Student: How does a binder grip a site where greasy side chains lie among charged ones, some favoring burial and others needing water or a partner? The target is a DUF4241 domain-containing protein from Kribbella: MSFDEWLDAEELLEQGAQHRWPERDVSTLEVVEVCHLDLATGRVVAVDPAYFHSFEDARPVVAEVAPGTYPVLLSVVAWPSTEESHRDSRAVTAATLKISDAPVARWEWLDERADGTVLGVGVDAGTACFYDASQRESLALLSEDEDRVEAALFEAADAGFAAVPDASGGTAAVFIGCGMGDGFYPIRIGRDASDRVAMVMIDLELLNHSTGRVDPASNRT

The starting binder is a nanobody: QVQLVESGGGLVQAGGSLRLSCAASGRSFDNYSMGWFRQAPGKERESVAAITNILFAKHYADSVKGRFTISRDNSKNTVYLQMNSLKPEDTAVYYCAATRKWDVEEEEYYAYWGQGTQVTVSS

The predicted pose of the binder on its target:
């Protein structure tokens, strides 16, 4: 599927929107603030946590923002559930770092090239992650604790996210469960009217497989 | 991390039906897309049908389209292949496999495989 065919980023943030699917009931989109991320330097990195120890400073910074602590939003596709299907009734379709409350004036694919390639997160452990670039060494050391990493990966798969603390009690990283599994997930940048970064989103692809939106203003049919 | 066991194979006359089952054990069956593959004697293994996780999108080889139906029941950690209107050329060992990739037709993406179950269709 070409990125030109993907839904507009605004649709991934529309609380309560309903969508149709080829093989499933109509879903409801839930946009939930799940935690905050501490950006001590404001240099945002997005990566699969399996790669915390693989590269020194070679990882691209996906956005530079003012240092601070920022909300993390999950966009969750929620289908009706029964006892028999409870485990597969919810899945994350986007994770968004909200930098400001300013309205987003435009969205762009991160580092879109002439051939249509973009920057994003390559996922090999079913999980993506946001962190501040200054946390790389401490997260690499933390990743040597296999039990703790496994617990965080499991929590992200189960609850959609897991917040990883730093030594001071803040949030060093936020793990995001990728409901569609392993693959490549592009990053979108939302900019305000002054061209400042207002949102950083990992688009986890899922909603782009919907077949249409249910219009709440239409009649029942 | 997942173990797969096929069952339901056997001998059947042409035009008959069989239902294959693949029981999964181990961690997180719901996170895997599932496929059925087959290998006839002296031939390369080929994709037969696949079903994705979360969206349950279904894919079929042209040779079985309209005759075979794949389904999954996550509450029982099981994937099924209903095979109708069987032909002698369907004779093969049938394998269940699991992948974390969404491109479910690519055999190289499947990390976990069952032992296989024999299906023999007599003319």
């Amino acid at each position: 599927m070409s990125f030109d065919e993907w839904l507009d980023a605004e649709e991934l943030l529309e609380q309560g929107a309903q969508h149709r699917w080829p093989e499933r009931d109509v879903s409801t989109l839930e946009v939930v603030e799940v935690c905050h991320l501490d950006l001590a330097t404001g240099r945002v990195v997005a990566v699969d946590p399996a790669y915390f120890h693989s590269f020194e400073d070679a990882r691209p910074v996906v956005a530079e923002v003012a240092p601070g602590t920022y909300p993390v939003l999950l966009s969750v596709v929620a289908w009706p559930s029964t006892e028999e299907s409870h485990r597969d009734s919810r899945a994350v379709t986007a994770a968004t770092l909200k930098i400001s409350d300013a309205p987003v004036a435009r969205w762009e694919w991160l580092d879109e090239r002439a051939d249509g390639t973009v920057l994003g997160v390559g996922v090999d452990a079913g999980t993506a992650c946001f962190y501040d670039a200054s946390q790389r060494e401490s997260l690499a050391l933390l990743s040597e604790d296999e039990d703790r990493v496994e617990a965080a990966l499991f929590e992200a798969a189960d609850a959609g996210f897991a917040a990883v603390p730093d030594a001071s009690g803040g949030t060093a990283a936020v793990f995001i469960g990728c409901g569609m599994g392993d693959g490549f997930y592009p990053i979108r940048i939302g900019r305000d009217a002054s061209d400042r970064v207002a949102m950083v989103m990992i688009d986890l692809e899922l909603l782009n497989h919907s077949t249409g939106r249910v219009d709440p203003a239409s009649n029942r049919t | 991390q997942v173990q797969l066991v096929e069952s339901g194979g056997g001998l059947v006359q042409a035009g008959g039906s069989l239902r294959l089952s693949c029981a999964a054990s181990g961690r997180s069956f719901d996170n895997y897309s599932m496929g059925w593959f087959r290998q006839a004697p002296g031939k390369e293994r080929e994709s037969v049908a696949a079903i994705t996780n979360i969206l349950f999108a279904k894919h079929y080889a042209d040779s079985v389209k309209g005759r075979f139906t794949i389904s999954r029941d996550n509450s029982k950690n099981t994937v099924y292949l209903q095979m109708n209107s069987l032909k002698p050329e369907d004779t093969a060992v049938y394998y269940c496999a699991a992948t974390r990739k969404w491109d479910v037709e690519e055999e190289e993406y499947y990390a976990y495989w069952g032992q296989g179950t024999q299906v023999t269709v007599s003319s």

Tutor: Every structure and outcome here comes from computational prediction, and none is measured. Numbering runs sequentially along each chain, without an antibody scheme.

Student: The first step is D30N+I54N. Binder D30, in CDR1, forms a salt bridge with target R87. I54, in CDR2, rests against target W79, A91 and L206, and its backbone hydrogen-bonds to R24. Does the variant bind more or less avidly?

Tutor: Less avidly, the prediction suggests, and it has no reliable pose. Losing a charge pair or putting an amide against a greasy patch could each be responsible.

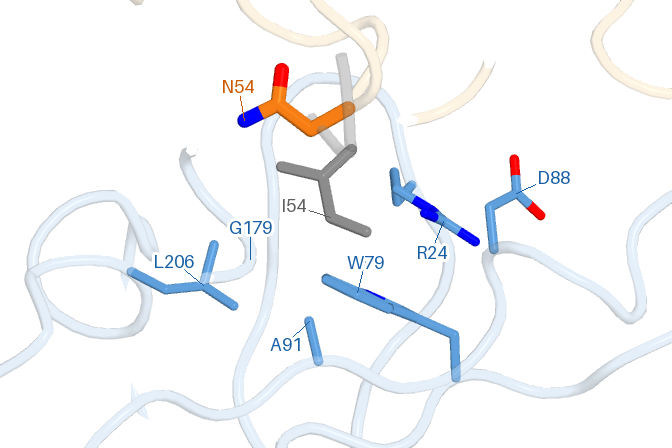
I54N laid onto the earlier pose, with the old side chain gray, the new one orange, and target residues including W79, A91 and L206 blue. Throughout, dashed lines are the polar contacts of just the one model drawn; the discussion ignores those that don't recur across predictions.

Student: Binder F56 lies against target R24, and W102, in CDR3, against target M180. Is the effect of F56G+W102F on affinity positive, negative or null?

Tutor: Negative, as modelled, with the binder's placement uncertain. Glycine may forfeit the contact with target R24, but neither swap is tested alone.

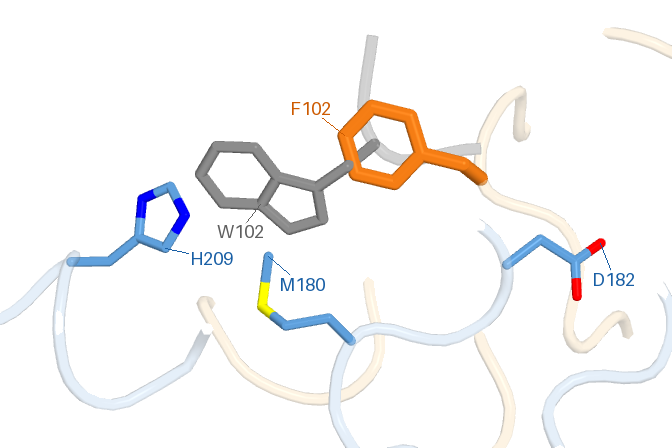
W102F beside target M180, D182 and H209.

Student: Binder L55 sits among target W21, W79, L206 and H209. Does L55N impair binding?

Tutor: Yes, predicted binding is impaired, so the start remains the running best. No trustworthy pose emerges. Asparagine is close to leucine in size, so its polarity probably suits this largely aromatic pocket poorly.

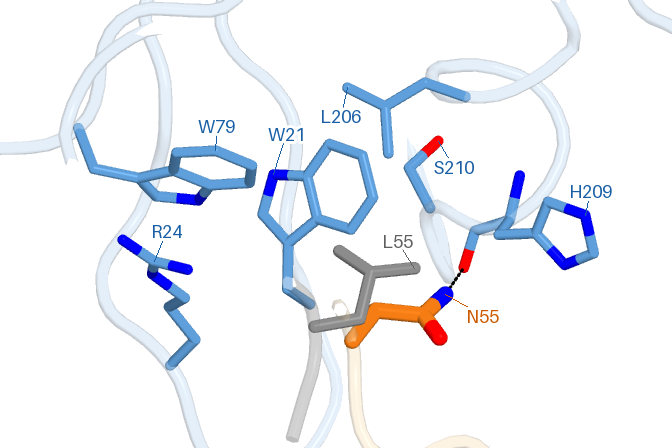
L55N among target W21, W79, L206 and H209.

Student: Binder T52, in CDR2, has no steady target contact, while W102 touches target M180. If T52D+W102F were the only difference from the running best, would binding stay the same?

Tutor: No, it is expected to increase, and both swaps carry forward. D52 also lacks a steady partner, while F102 meets target M180 and G181. The pose shifts: binder N31 gains a hydrogen bond to target D158, and binder R100 reaches target F154. Binder L55 leaves target W79, and hydrogen bonds to target D88 and D182 are lost. The smaller ring may fit this loop better, but the credit belongs to the pair.

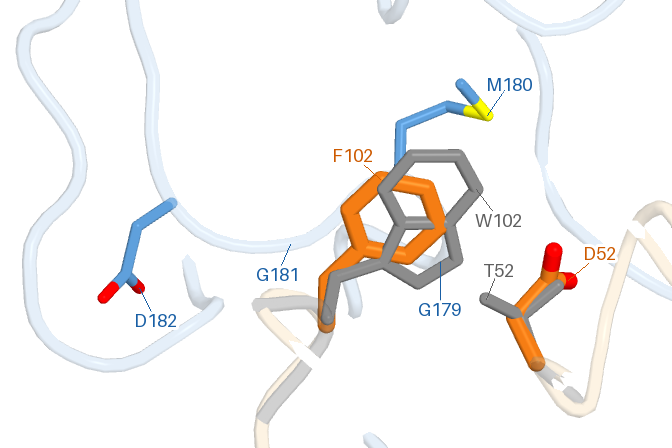
T52D+W102F near target G179, M180 and G181, with the old binder laid onto the new pose.

Student: Binder L55 now touches target W21, M180, L206 and H209, and F102 touches target M180 and G181. Does L55F+F102G reduce affinity?

Tutor: Yes, it sharply reduces predicted affinity, leaving no dependable pose. Phenylalanine may crowd the leucine's pocket, while glycine leaves nothing to cover the target's methionine.

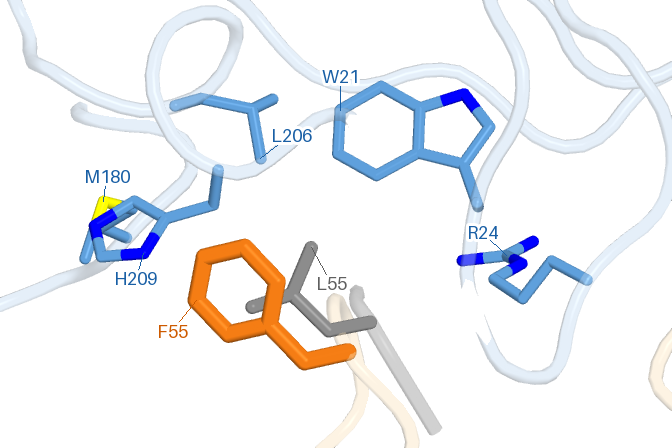
L55F among target W21, M180, L206 and H209.

Student: Neither binder S28, in CDR1, nor A57, in CDR2, steadily touches the target. Would you estimate that S28T+A57I strengthens, weakens or preserves binding?

Tutor: Strengthens, by this estimate, making it the running best. T28 finds no steady partner, and I57 only grazes target P22 and E23. Binder L55 trades target M180 for W79, and binder R100 hydrogen-bonds to the backbone of target D124. However, binder D30 nears the like-charged target D88, and contacts with target D158 and G179 are lost. These mixed changes offer no clear explanation.

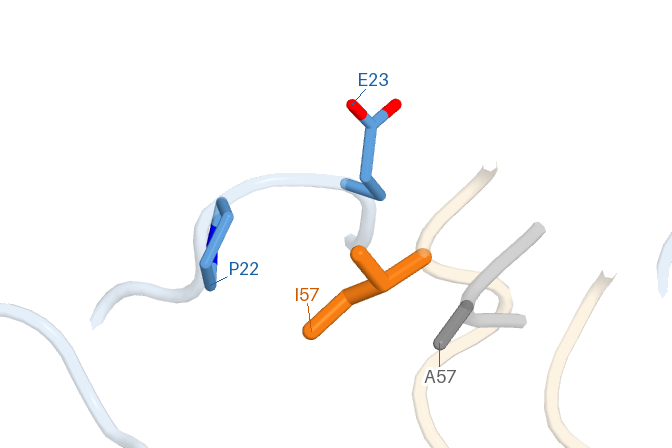
A57I beside target P22 and E23.

Student: Binder R27, in CDR1, leans on target F154. R100, in CDR3, holds target D182 through packing, a salt bridge and a backbone hydrogen bond, and also bonds to target D124. After R27L+R100K, is binding more or less avid?

Tutor: Far less avid in the prediction, with no settled pose. Lysine keeps the charge, so arginine's broader hydrogen bonding may matter, though losing R27 could equally be the cause.

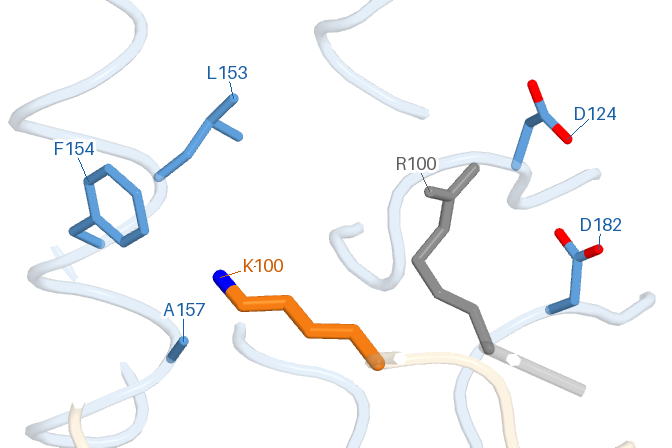
R100K near target D124, F154 and D182.

Student: Binder F56 contacts target R24, and F102 now contacts target M180 and H209. Is the effect of F56G+F102W positive, negative or null?

Tutor: Strongly negative, as computed, and the new contacts are uncertain. F56G fares badly with either ring at binder position 102, which suggests that an aromatic face against the target's arginine is useful.

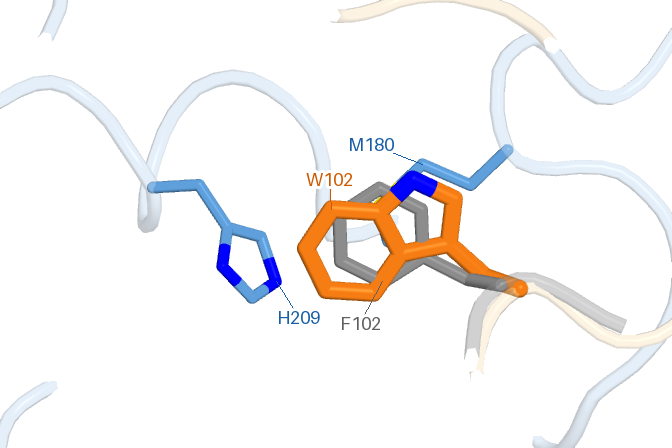
F102W beside target M180 and H209.

Student: Binder L55 nestles among target W21, W79, L206 and H209, while I57 brushes target P22 and E23. Does L55M+I57G impair binding?

Tutor: Yes, modelled binding is severely impaired, without a convincing pose. Methionine is greasy but lacks leucine's branched shape, and glycine may loosen CDR2. Either could be the cause.

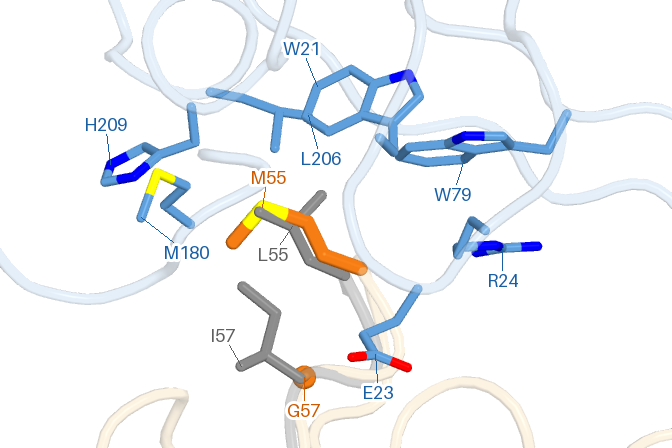
L55M+I57G near target W21, E23, W79 and L206.

Student: Binder N31, in CDR1, just skims target A157. With N31L as the only difference, would binding stay the same?

Tutor: No, it is predicted to increase, and L31 joins the running best. It too only skims target A157. Binder N74 loses a backbone hydrogen bond to target R87, and binder R100 loses its packing against target D182. A nonpolar neighbor may suit the alanine, but the contacts don't explain the gain.

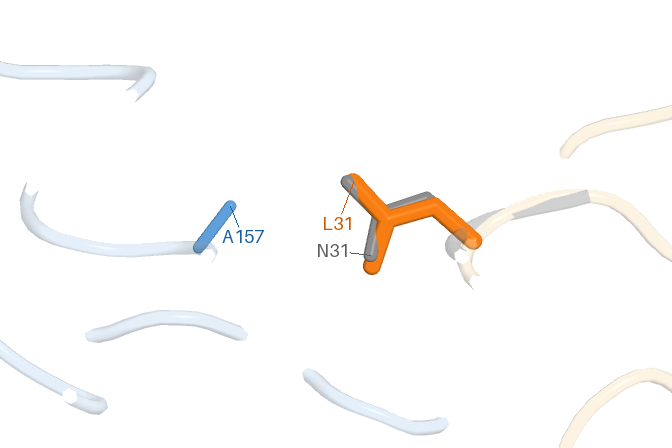
N31L beside target A157.

Student: Binder N53, in CDR2, hydrogen-bonds to the backbone of target G179. Does N53G reduce affinity?

Tutor: Yes, computed affinity falls. G53 makes no lasting contact, so the lost hydrogen bond is the likely cost, perhaps along with a floppier loop.

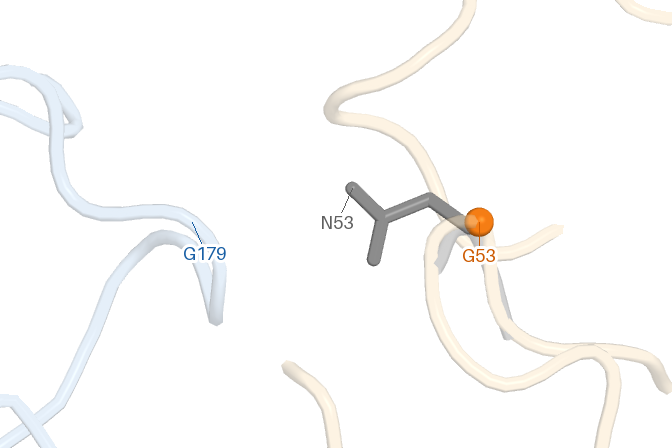
N53G beside target G179.

Student: Binder L55 occupies the pocket of target W21, W79, L206 and H209, while K101, in CDR3, hardly reaches target D182. What is your estimate for L55R+K101I: stronger, weaker or preserved binding?

Tutor: Much weaker, by this estimate. The pose shifts, with R55 lying against target P22 and H209 and bonding backbone to backbone with target E23. I101 still hardly reaches target D182. Binder I54 gives up target W79 and A91 for W21. The pocket probably resists burying a charge, and new hydrogen bonds elsewhere apparently don't compensate, though K101I may contribute.

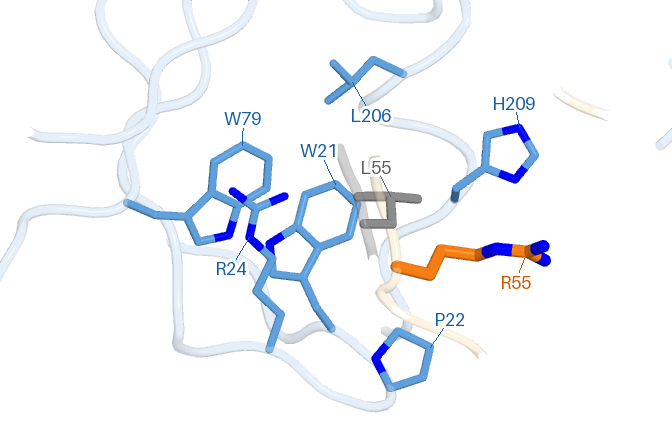
L55R near target W21, P22, W79 and H209.

Student: With binder L55 in that same pocket in the running best, does L55Q make binding more or less avid?

Tutor: Far less avid, according to the prediction, with no credible pose. Even an uncharged polar group seems a poor partner for the target's tryptophans and leucine.

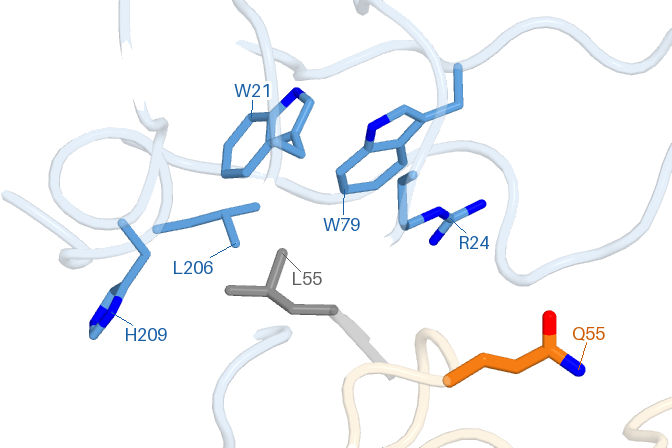
L55Q laid onto the earlier pose, among target W21, W79, L206 and H209.

Student: Binder L31 grazes target A157, and L55 has the same pocket partners. Is the effect of L31I+L55N positive, negative or null?

Tutor: Strongly negative in the model, which cannot place the binder reliably. L55N is the likelier cause, since it hurts the starting design by itself, but L31I is untested alone.

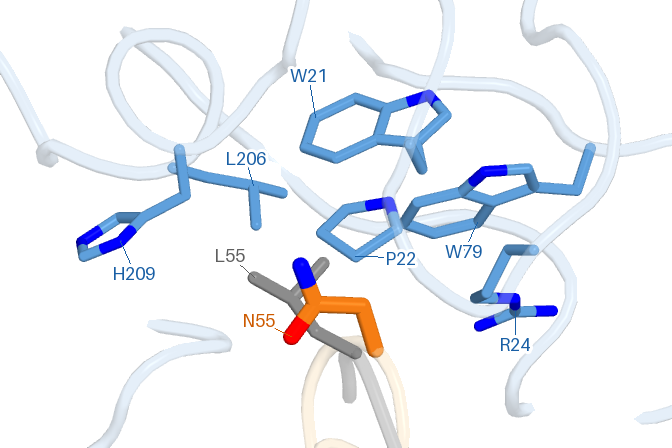
L55N laid onto the earlier pose, among target W21, W79, L206 and H209.

Student: Which design is best overall?

Tutor: The one carrying S28T+N31L+T52D+A57I+W102F: QVQLVESGGGLVQAGGSLRLSCAASGRTFDLYSMGWFRQAPGKERESVAAIDNILFIKHYADSVKGRFTISRDNSKNTVYLQMNSLKPEDTAVYYCAATRKFDVEEEEYYAYWGQGTQVTVSS

Its predicted binding is far better than the starting design's, with moderate confidence in the interface.

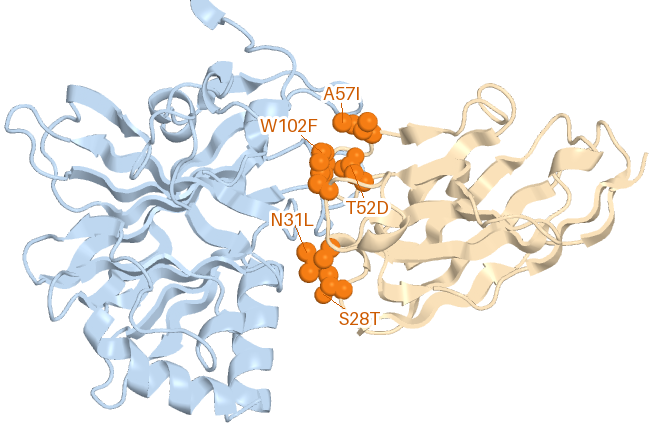
The final complex, with the target pale blue, the binder pale orange and the side chains that differ from the start as orange spheres.

Student: So what does this target want from a binder?

Tutor: The predictions favor a nonpolar core in CDR2: binder I54 against target W79, A91 and L206, binder L55 among target W21, W79, L206 and H209, and binder F56 against target R24. In CDR3 they favor a ring, F102, against target M180 and H209.

Polar contacts surround that core. Binder N53 bonds to the backbone of target G179, while binder D30, K58 and R100 form salt bridges with target R87, E23 and D182, respectively. At the edge, leucine is preferred to asparagine at binder position 31.

Single swaps support binder L31, N53 and L55, while the rest relies on paired swaps or contacts alone. The predictions disfavor glycine in place of contacting side chains and, most consistently, a polar residue at binder position 55, where even phenylalanine and methionine appear only in losing pairs.